The target is a predicted transcriptional regulator from Actinomycetes, possibly just one domain of the protein. Its binding site spans several helices, nearby loops and a strand, mixing charged and hydrophobic side chains.

Target sequence: MPNTASGLGDLEQAIMNHLWDTPAPQADGFTVRDVHETLGADRDIAYTTVMTVMDRLSRKEFLTRTKQGRAYVYRAATSREDFVARLMRETLGDLRPTDRRAAVLAFVDDAGADDVAALREALDRLESPTR

The starting binder is a nanobody: QVQLVESGGGLVQPGGRLRLSCAASGFSFRFASFQWYRQSPGTERELVAAIGVRGLITDYGDSVKGRFTISRDNAKTTVYLEMNSLKPEDTATYYCSADRTFGSYWGRGTQVTVSS

Structure prediction before any mutation:
Amino acid sequence: MPNTASGLGDLEQAIMNHLWDTPAPQADGFTVRDVHETLGADRDIAYTTVMTVMDRLSRKEFLTRTKQGRAYVYRAATSREDFVARLMRETLGDLRPTDRRAAVLAFVDDAGADDVAALREALDRLESPTR
Amino acid sequence: QVQLVESGGGLVQPGGRLRLSCAASGFSFRFASFQWYRQSPGTERELVAAIGVRGLITDYGDSVKGRFTISRDNAKTTVYLEMNSLKPEDTATYYCSADRTFGSYWGRGTQVTVSS
Repeated sequence: MPNTASGLGDLEQAIMNHLWDTPAPQADGFTVRDVHETLGADRDIAYTTVMTVMDRLSRKEFLTRTKQGRAYVYRAATSREDFVARLMRETLGDLRPTDRRAAVLAFVDDAGADDVAALREALDRLESPTR
Repeated sequence: QVQLVESGGGLVQPGGRLRLSCAASGFSFRFASFQWYRQSPGTERELVAAIGVRGLITDYGDSVKGRFTISRDNAKTTVYLEMNSLKPEDTATYYCSADRTFGSYWGRGTQVTVSS
């Protein structure tokens, strides 16, 4: 049984980037057609494929969907930062605890000054609960 | 190592019921959405049911709507398919699938046979 590693679905990432970076053409978001007309032509992708991927993203809660008349309208449910954070947590969560620790240490070992500062600020917030 | 192990299939009479289980291990269950697919020889795989990461979104194929129910139990890292009012047309190999942010995983399948 193949466990597909189509990677981060190129289409999944393209859809998320599009919805984050583009003003919604509908009052409440994007239809499958809106996304297909923008992304499908450049990628030679069928309408039903875009629909399947958008529904998959909704089940992952990266999109919300609302029925408007006969069609669903979709919005990004998370910010770009929250999407990346969830991806990081998922990747680390797949590792055994010892491997997870090693991965975090390796990430920090190659961190630039701005990232170190951000990590320090984040840790400070965890150790200083709201008053 | 990622595993999805289906169980609960078997031979049942028309009108009967079965409960399929998909035990998942080797990945973060709470971040995955899950699906049941089925396939008969010579046909393409068909979506039967899908459930979102928090279990709030469910989707069903038209031919099973009202008869089948998908659910998930995060504590047991298991996905279920309750199959009621089974018909000969439901005879197939049933596959559990997990969708993650990166890629998909598939089980080996369990056979369901509905026959008099």

Numbering runs sequentially along each chain, without an antibody scheme, and CDR1 to CDR3 are the nanobody's binding loops. All structures, and all verdicts on binding, come from computation rather than experiment. Every change is made in the current lead, initially the starting nanobody.

## Mutant 1

Problem: Ala50 and Ile57 in CDR2 both rest against target Arg59. What does Ala50His/Ile57Leu do?

Solution: Predicted binding is much weaker, and no reliable pose emerges. Histidine may crowd the arginine, though the leucine could also be responsible.

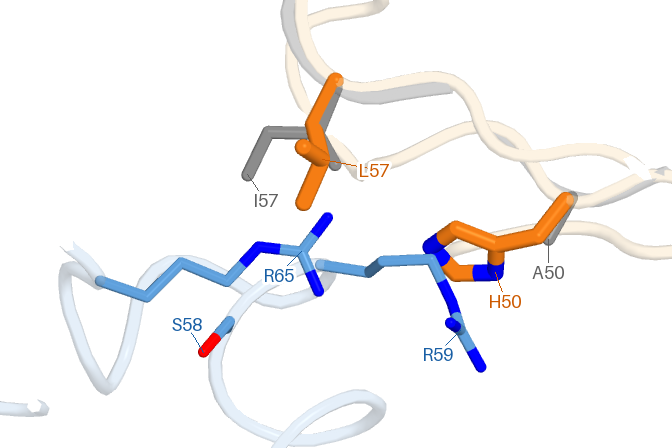
Ala50His/Ile57Leu overlaid on the lead's pose near Ser58, Arg59 and Arg65, with old side chains gray, new ones orange and target residues blue. Only one of the repeated predictions is pictured each time, with dashes for its possible hydrogen bonds; the text follows the consensus of the predictions, so the two can differ.

## Mutant 2

Problem: Gly52 (CDR2) grazes target Arg59, and Gly103 (CDR3) grazes target Thr4 and Gly7. How does Gly52Ser/Gly103Ser fare?

Solution: Predicted binding is essentially unchanged, so the lead stays. Ser52 contacts target Arg59 and hydrogen-bonds to Glu61, while Ser103 only brushes target Ala5 and Ser6. The added contacts bring no evident net gain.

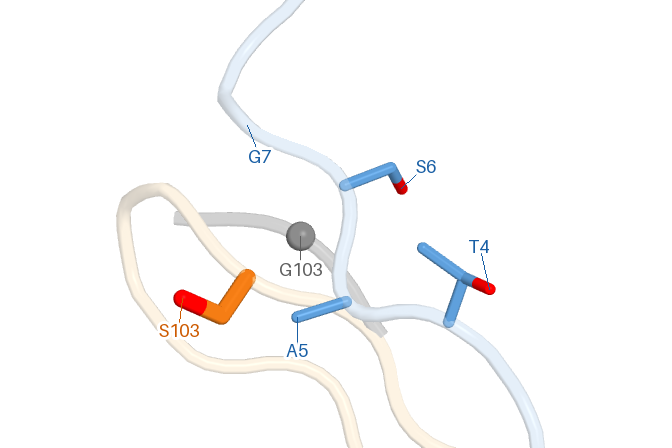
Gly103Ser beside target residues Thr4 to Gly7.

## Mutant 3

Problem: Ile51 (CDR2) hardly reaches target Arg59, while Tyr105 (CDR3) lies against target Asn3. What follows from Ile51Pro/Tyr105Val?

Solution: The modelled interface deteriorates sharply, leaving no dependable pose. Proline lacks a backbone NH and may distort CDR2, but losing the tyrosine could matter too.

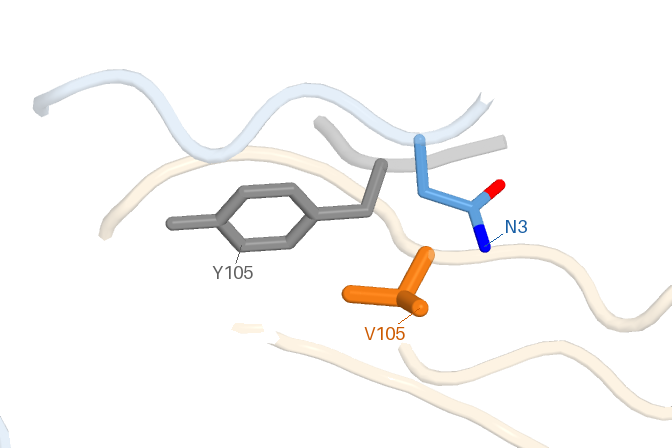
Tyr105Val beside target Asn3.

## Mutant 4

Problem: In CDR2, Arg54 forms a salt bridge with target Glu61, and Asp59 forms bridges with target Arg59 and Arg65. What about Arg54Phe/Asp59Gly?

Solution: The pair is predicted to diminish binding greatly, and the pose becomes uncertain. Neither replacement can pair with a charge, a plausible cost on this charged surface.

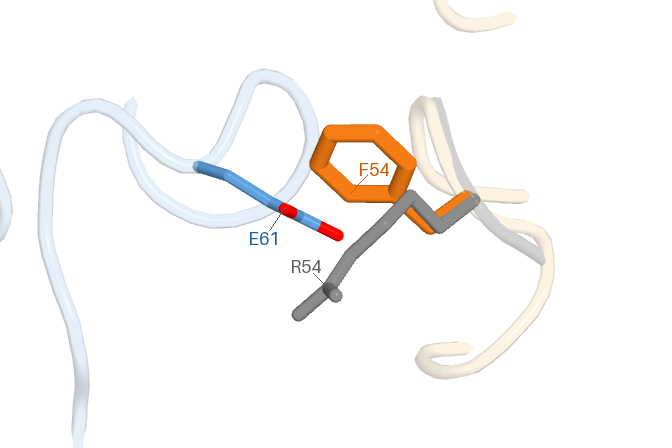
Arg54Phe near target Glu61, overlaid on the lead's pose.

## Mutant 5

Problem: Arg100 (CDR3) forms salt bridges with target Glu90 and Asp94, and its backbone hydrogen-bonds to target Lys60. What is the effect of Arg100Tyr?

Solution: The modelled interaction gets far weaker, with no convincing pose. This lone change suggests that the two acidic residues favor a positive partner.

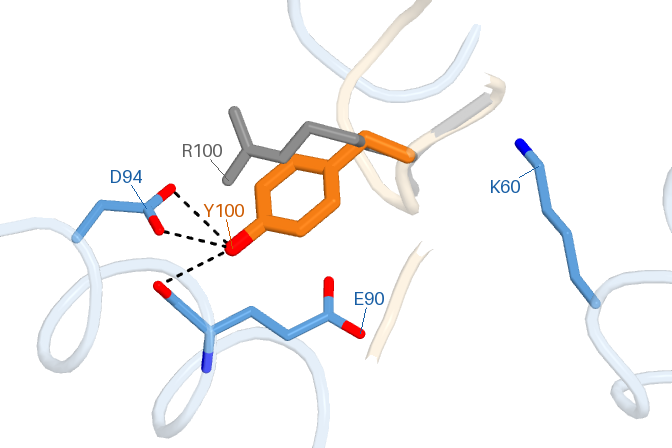
Arg100Tyr with target Lys60, Glu90 and Asp94.

## Mutant 6

Problem: Arg54 pairs with target Glu61, while Thr101 (CDR3) touches target Phe83 and Leu87 and hydrogen-bonds to Glu90. How does Arg54Gly/Thr101Val compare?

Solution: Predicted binding is much weaker, and the binder cannot be placed reliably. Valine mimics threonine's shape without its hydroxyl, and glycine offers Glu61 no side chain. Either loss could contribute.

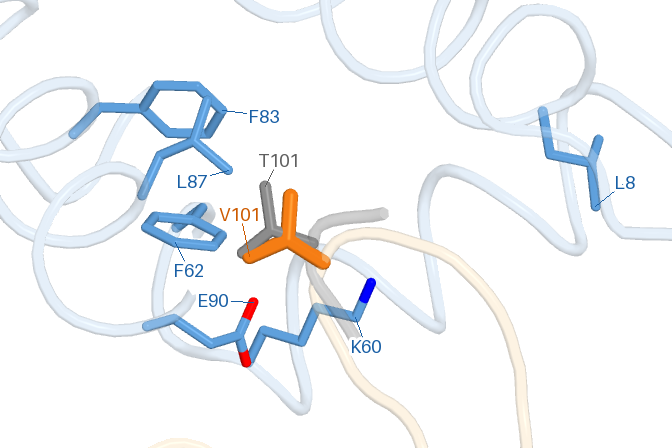
Thr101Val among target Phe62, Phe83, Leu87 and Glu90.

## Mutant 7

Problem: Phe31 (CDR1) lies across target Arg86, Arg89 and Glu90, and Gly52 skims target Arg59. What does Phe31Ser/Gly52Phe do?

Solution: The modelled interface deteriorates severely, and no trustworthy pose remains. Serine probably cannot cover those long side chains, and a ring at 52 may not fit.

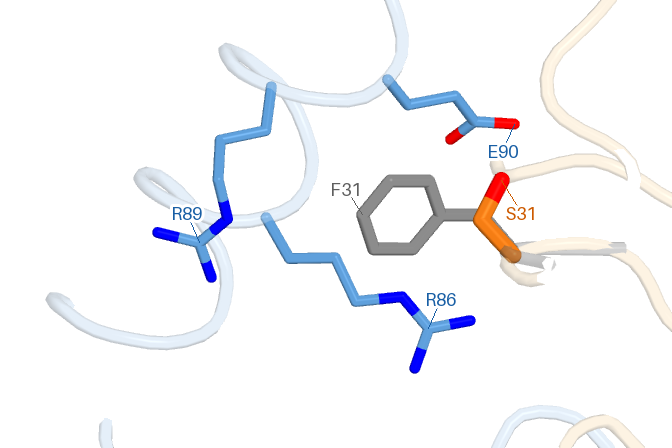
Phe31Ser overlaid on the lead's pose near target Arg86, Arg89 and Glu90.

## Mutant 8

Problem: Arg54 pairs with target Glu61, and Ile57 leans on target Arg59. What follows from Arg54Ser/Ile57Arg?

Solution: The modelled interaction gets stronger, and this mutant becomes the current lead. Ser54 hydrogen-bonds to target Glu61 through both backbone and side chain. Arg57 hydrogen-bonds to target Ser58 and lies against Arg59 and Arg65, despite their like charge. The new hydrogen bonds may outweigh the repulsion and the lost salt bridge, but neither change can be credited alone.

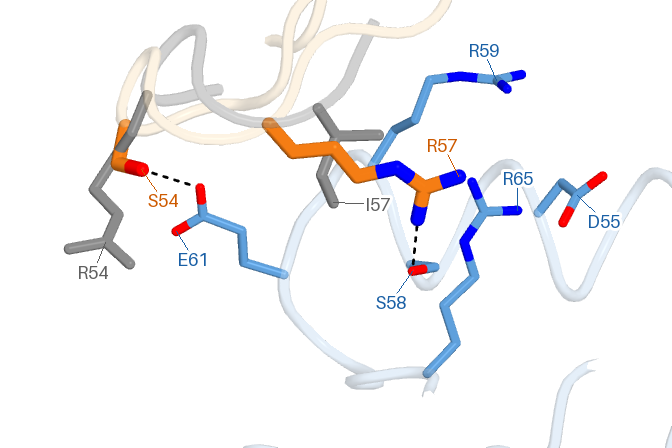
Arg54Ser/Ile57Arg with target Ser58, Arg59, Glu61 and Arg65.

## Mutant 9

Problem: Gly55 (CDR2) has no steady target contact, and Ser104 (CDR3) now only brushes target Thr4 and Arg56. How does Gly55Ala/Ser104Lys fare?

Solution: Predicted binding is weaker. Neither new residue adds contacts. Binder Asp99 gains a salt bridge to target Lys60, but Arg57 loses its packing on target Arg65, and Thr101 its backbone bond to target Glu90. Alanine may strain the loop, or lysine may be repelled by target Arg56.

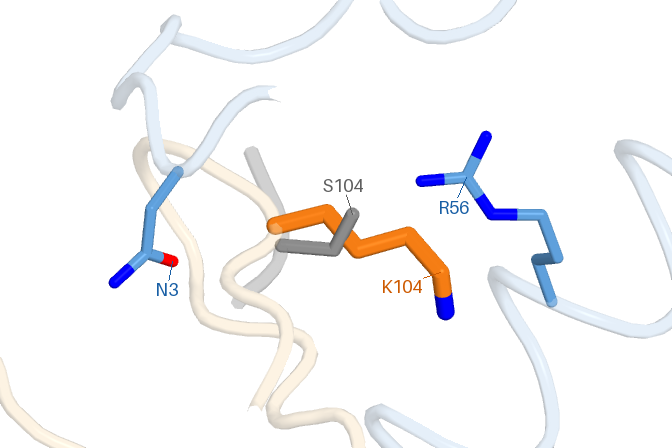
Ser104Lys near target Asn3 and Arg56.

## Mutant 10

Problem: Arg30 (CDR1) makes no lasting target contact, while Ser54 hydrogen-bonds to target Glu61. What about Arg30Asp/Ser54His?

Solution: These changes are predicted to diminish binding. His54 keeps the hydrogen bonds and adds packing against Glu61, and Asp30 makes no steady contact, so the contacts leave the decline unexplained.

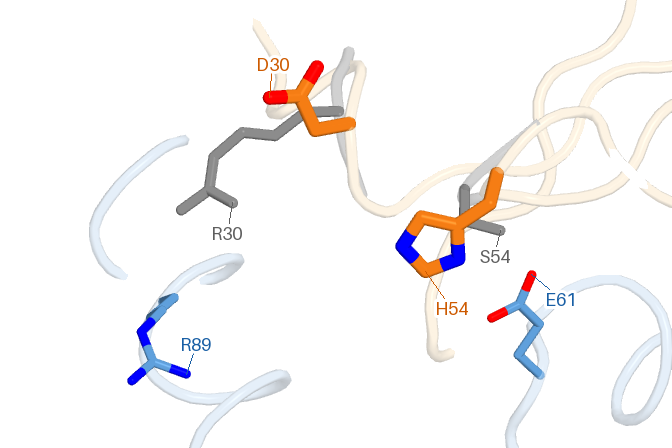
Arg30Asp/Ser54His with target Glu61 and Arg89.

## Mutant 11

Problem: In the current lead, Arg100 rests on target Glu90, pairs with Asp94 and bonds to Lys60 through its own backbone. What does Arg100Phe do?

Solution: The modelled interaction gets weaker. Phe100 retains only the backbone bond, and binder Ser28 loses a hydrogen bond to target Glu90. An uncharged ring seems a poor match for this acidic patch.

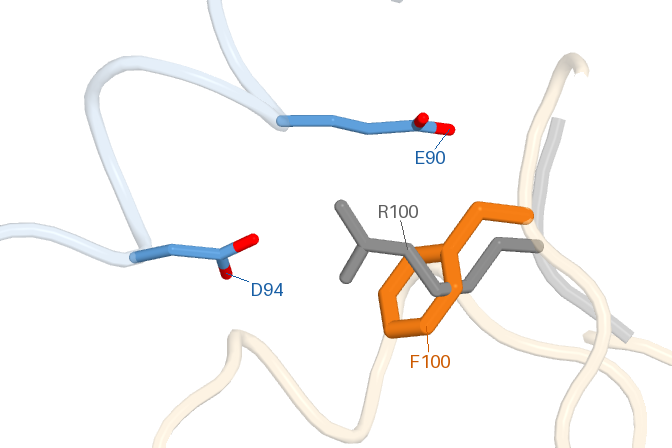
Arg100Phe beside target Glu90 and Asp94.

## Mutant 12

Problem: Gly52 grazes target Arg59, while Asp99 (CDR3) forms a salt bridge with target Arg56 and touches Lys60. How does Gly52Tyr/Asp99Gln compare?

Solution: Predicted binding is far weaker, without a settled pose. Glutamine gives up the charge that complements this basic pair, and tyrosine, like phenylalanine earlier, may be too bulky at 52.

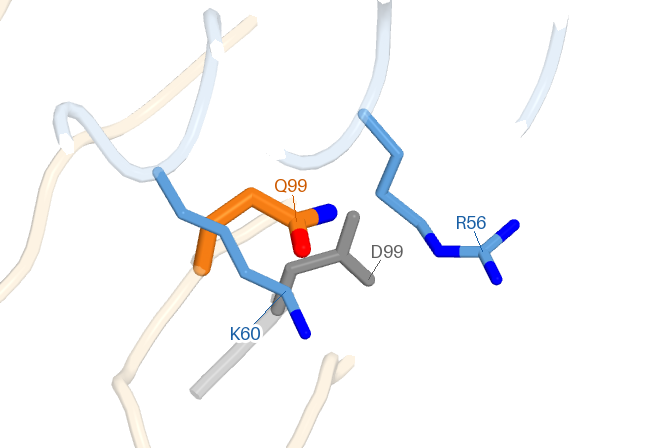
Asp99Gln with target Arg56 and Lys60.

## Mutant 13

Problem: Arg100 contacts target Lys60, Glu90 and Asp94. What does Arg100Tyr do in the current lead?

Solution: The modelled interface deteriorates greatly. Tyr100 keeps the Lys60 and Glu90 contacts but trades the Asp94 salt bridge for a hydrogen bond, and binder Ser28 loses its bond to target Glu90. Lost charge fits every substitution here, though the contacts do not explain why tyrosine fares worse than phenylalanine.

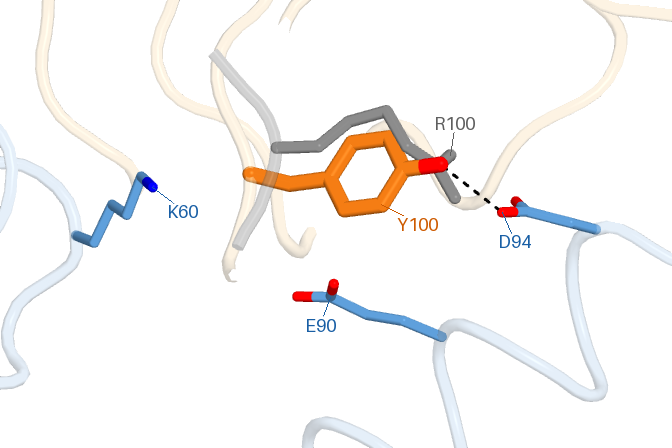
Arg100Tyr beside target Lys60, Glu90 and Asp94.

## Mutant 14

Problem: Ser104 lightly touches target Thr4 and Arg56. What is the effect of Ser104Asp?

Solution: Predicted binding holds about level, and the lead is retained. Asp104 only skims target Thr4, while binder Asp99 gains a salt bridge to target Lys60. This peripheral position apparently tolerates a negative charge.

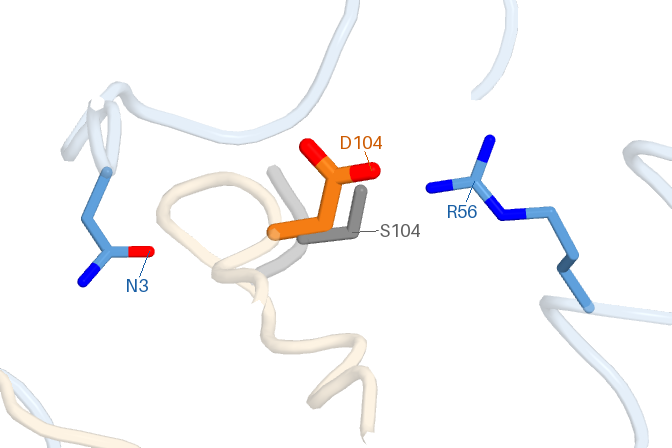
Ser104Asp near target Asn3 and Arg56.

## Mutant 15

Problem: Val53 (CDR2) shares a backbone hydrogen bond with target Arg59 and nestles against Lys60 and Glu61. What follows from Val53Glu?

Solution: The modelled interaction gets much weaker. Glu53 forms a salt bridge with target Arg86 but loses valine's contacts. Binder Ser33 and Ala50 also leave target Arg59, and Ser54 loses its backbone bond to target Glu61. The compact valine probably seats the whole loop, which one salt bridge cannot make up for.

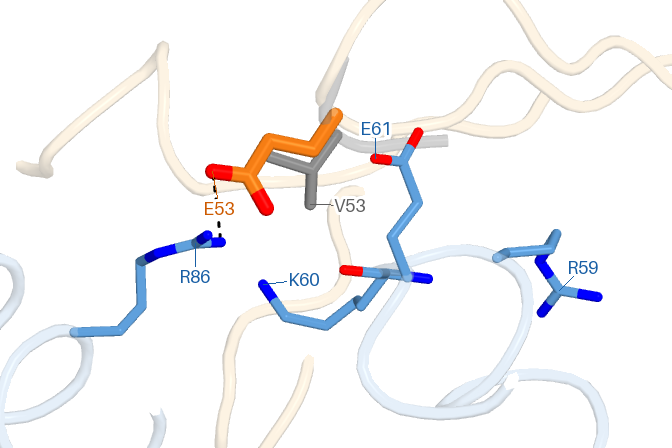
Val53Glu among target Arg59, Lys60, Glu61 and Arg86.

## Mutant 16

Problem: Binder Asp59 pairs with target Arg59 and Arg65, while Thr101 touches target Phe62, Phe83 and Leu87 and hydrogen-bonds to Glu90. How does Asp59Arg/Thr101Arg fare?

Solution: The pair is predicted to diminish binding drastically, and no credible pose results. Charge reversal at 59 likely brings repulsion, and arginine may overfill the largely hydrophobic pocket around 101.

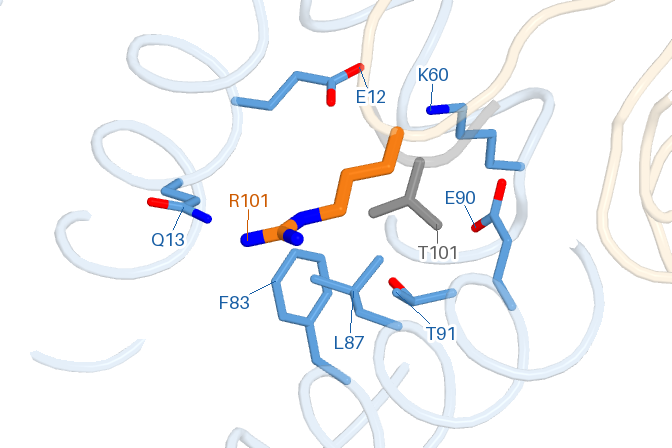
Thr101Arg with target Lys60, Phe83, Leu87 and Glu90.

## Mutant 17

Problem: Ser28 (CDR1) hydrogen-bonds to target Glu90, Gly93 and Asp94, and Ser54 to target Glu61. What about Ser28Tyr/Ser54Ile?

Solution: Predicted binding is much weaker, with the pose left in doubt. Tyrosine probably cannot reproduce serine's close-range bonds, and isoleucine has no polar side chain for Glu61. Their separate effects are unknown.

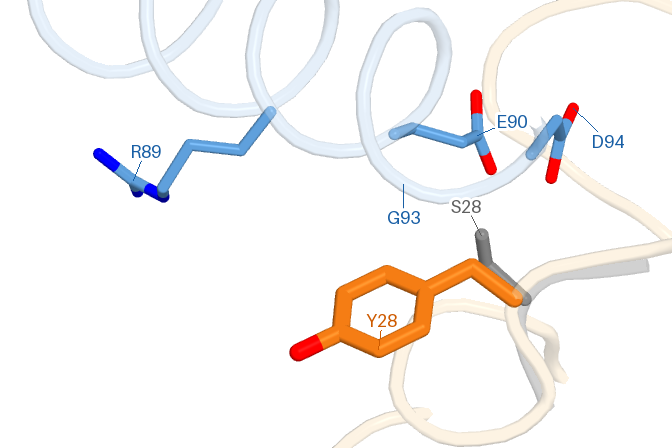
Ser28Tyr near target Glu90, Gly93 and Asp94.

## Mutant 18

Problem: Gly52 makes only glancing contact with target Arg59. What does Gly52Thr do?

Solution: The modelled interface improves, making this the current lead. Thr52 packs against target Arg59 and Glu61 and hydrogen-bonds to Glu61. In exchange, Arg57 stops packing on target Arg59 and Arg65, and binder Asp59 loses its bridge to target Arg59. Serine made similar contacts without a gain, so threonine's extra methyl may fill the space better, although serine was tested with a second change in an earlier lead.

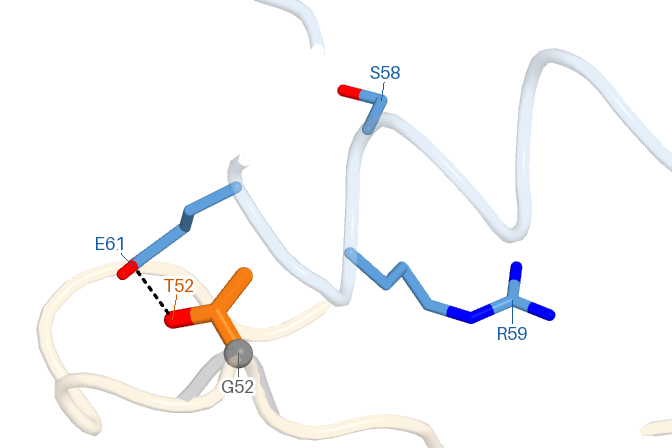
Gly52Thr with target Ser58, Arg59 and Glu61.

## What the target favors

The best design carries Gly52Thr/Arg54Ser/Ile57Arg. Its predicted binding is much stronger than the starting nanobody's, and its modelled interface is moderately confident.

Final sequence: QVQLVESGGGLVQPGGRLRLSCAASGFSFRFASFQWYRQSPGTERELVAAITVSGLRTDYGDSVKGRFTISRDNAKTTVYLEMNSLKPEDTATYYCSADRTFGSYWGRGTQVTVSS

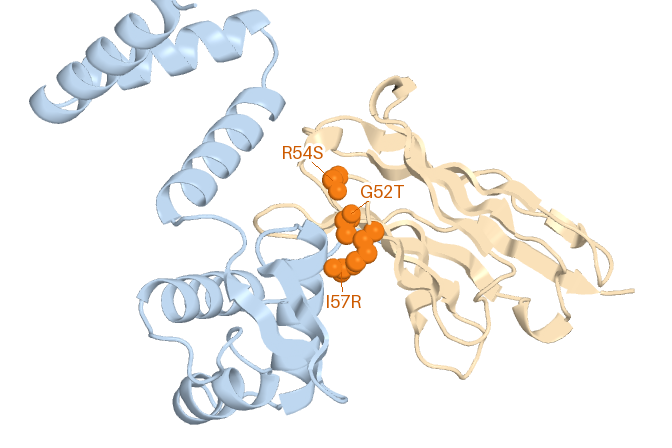
The final complex, with the target pale blue, the binder pale orange and side chains differing from the start as orange spheres.

Around target Ser58 to Glu61, the predictions favor a compact CDR2: Val53 to seat the loop, and Thr52 and Ser54 offering hydroxyls to Glu61. Arg57, introduced together with Ser54, reaches target Ser58.

They also favor keeping complementary charges: binder Arg100 for target Glu90 and Asp94, Asp99 for target Arg56, and Asp59 for target Arg65. Small polar Ser28 bonds to target Gly93 and Asp94, aromatic Phe31 covers target Arg86 to Glu90, and Thr101 and Phe102 meet the hydrophobic target Phe83 and Leu87.

Single changes argue most clearly against aromatic rings at 100 and glutamate at 53. Paired changes suggest, less firmly, avoiding bulk at 28, 50 and 52, proline at 51, loss of the acids at 59 and 99, and replacement of Phe31 or Thr101.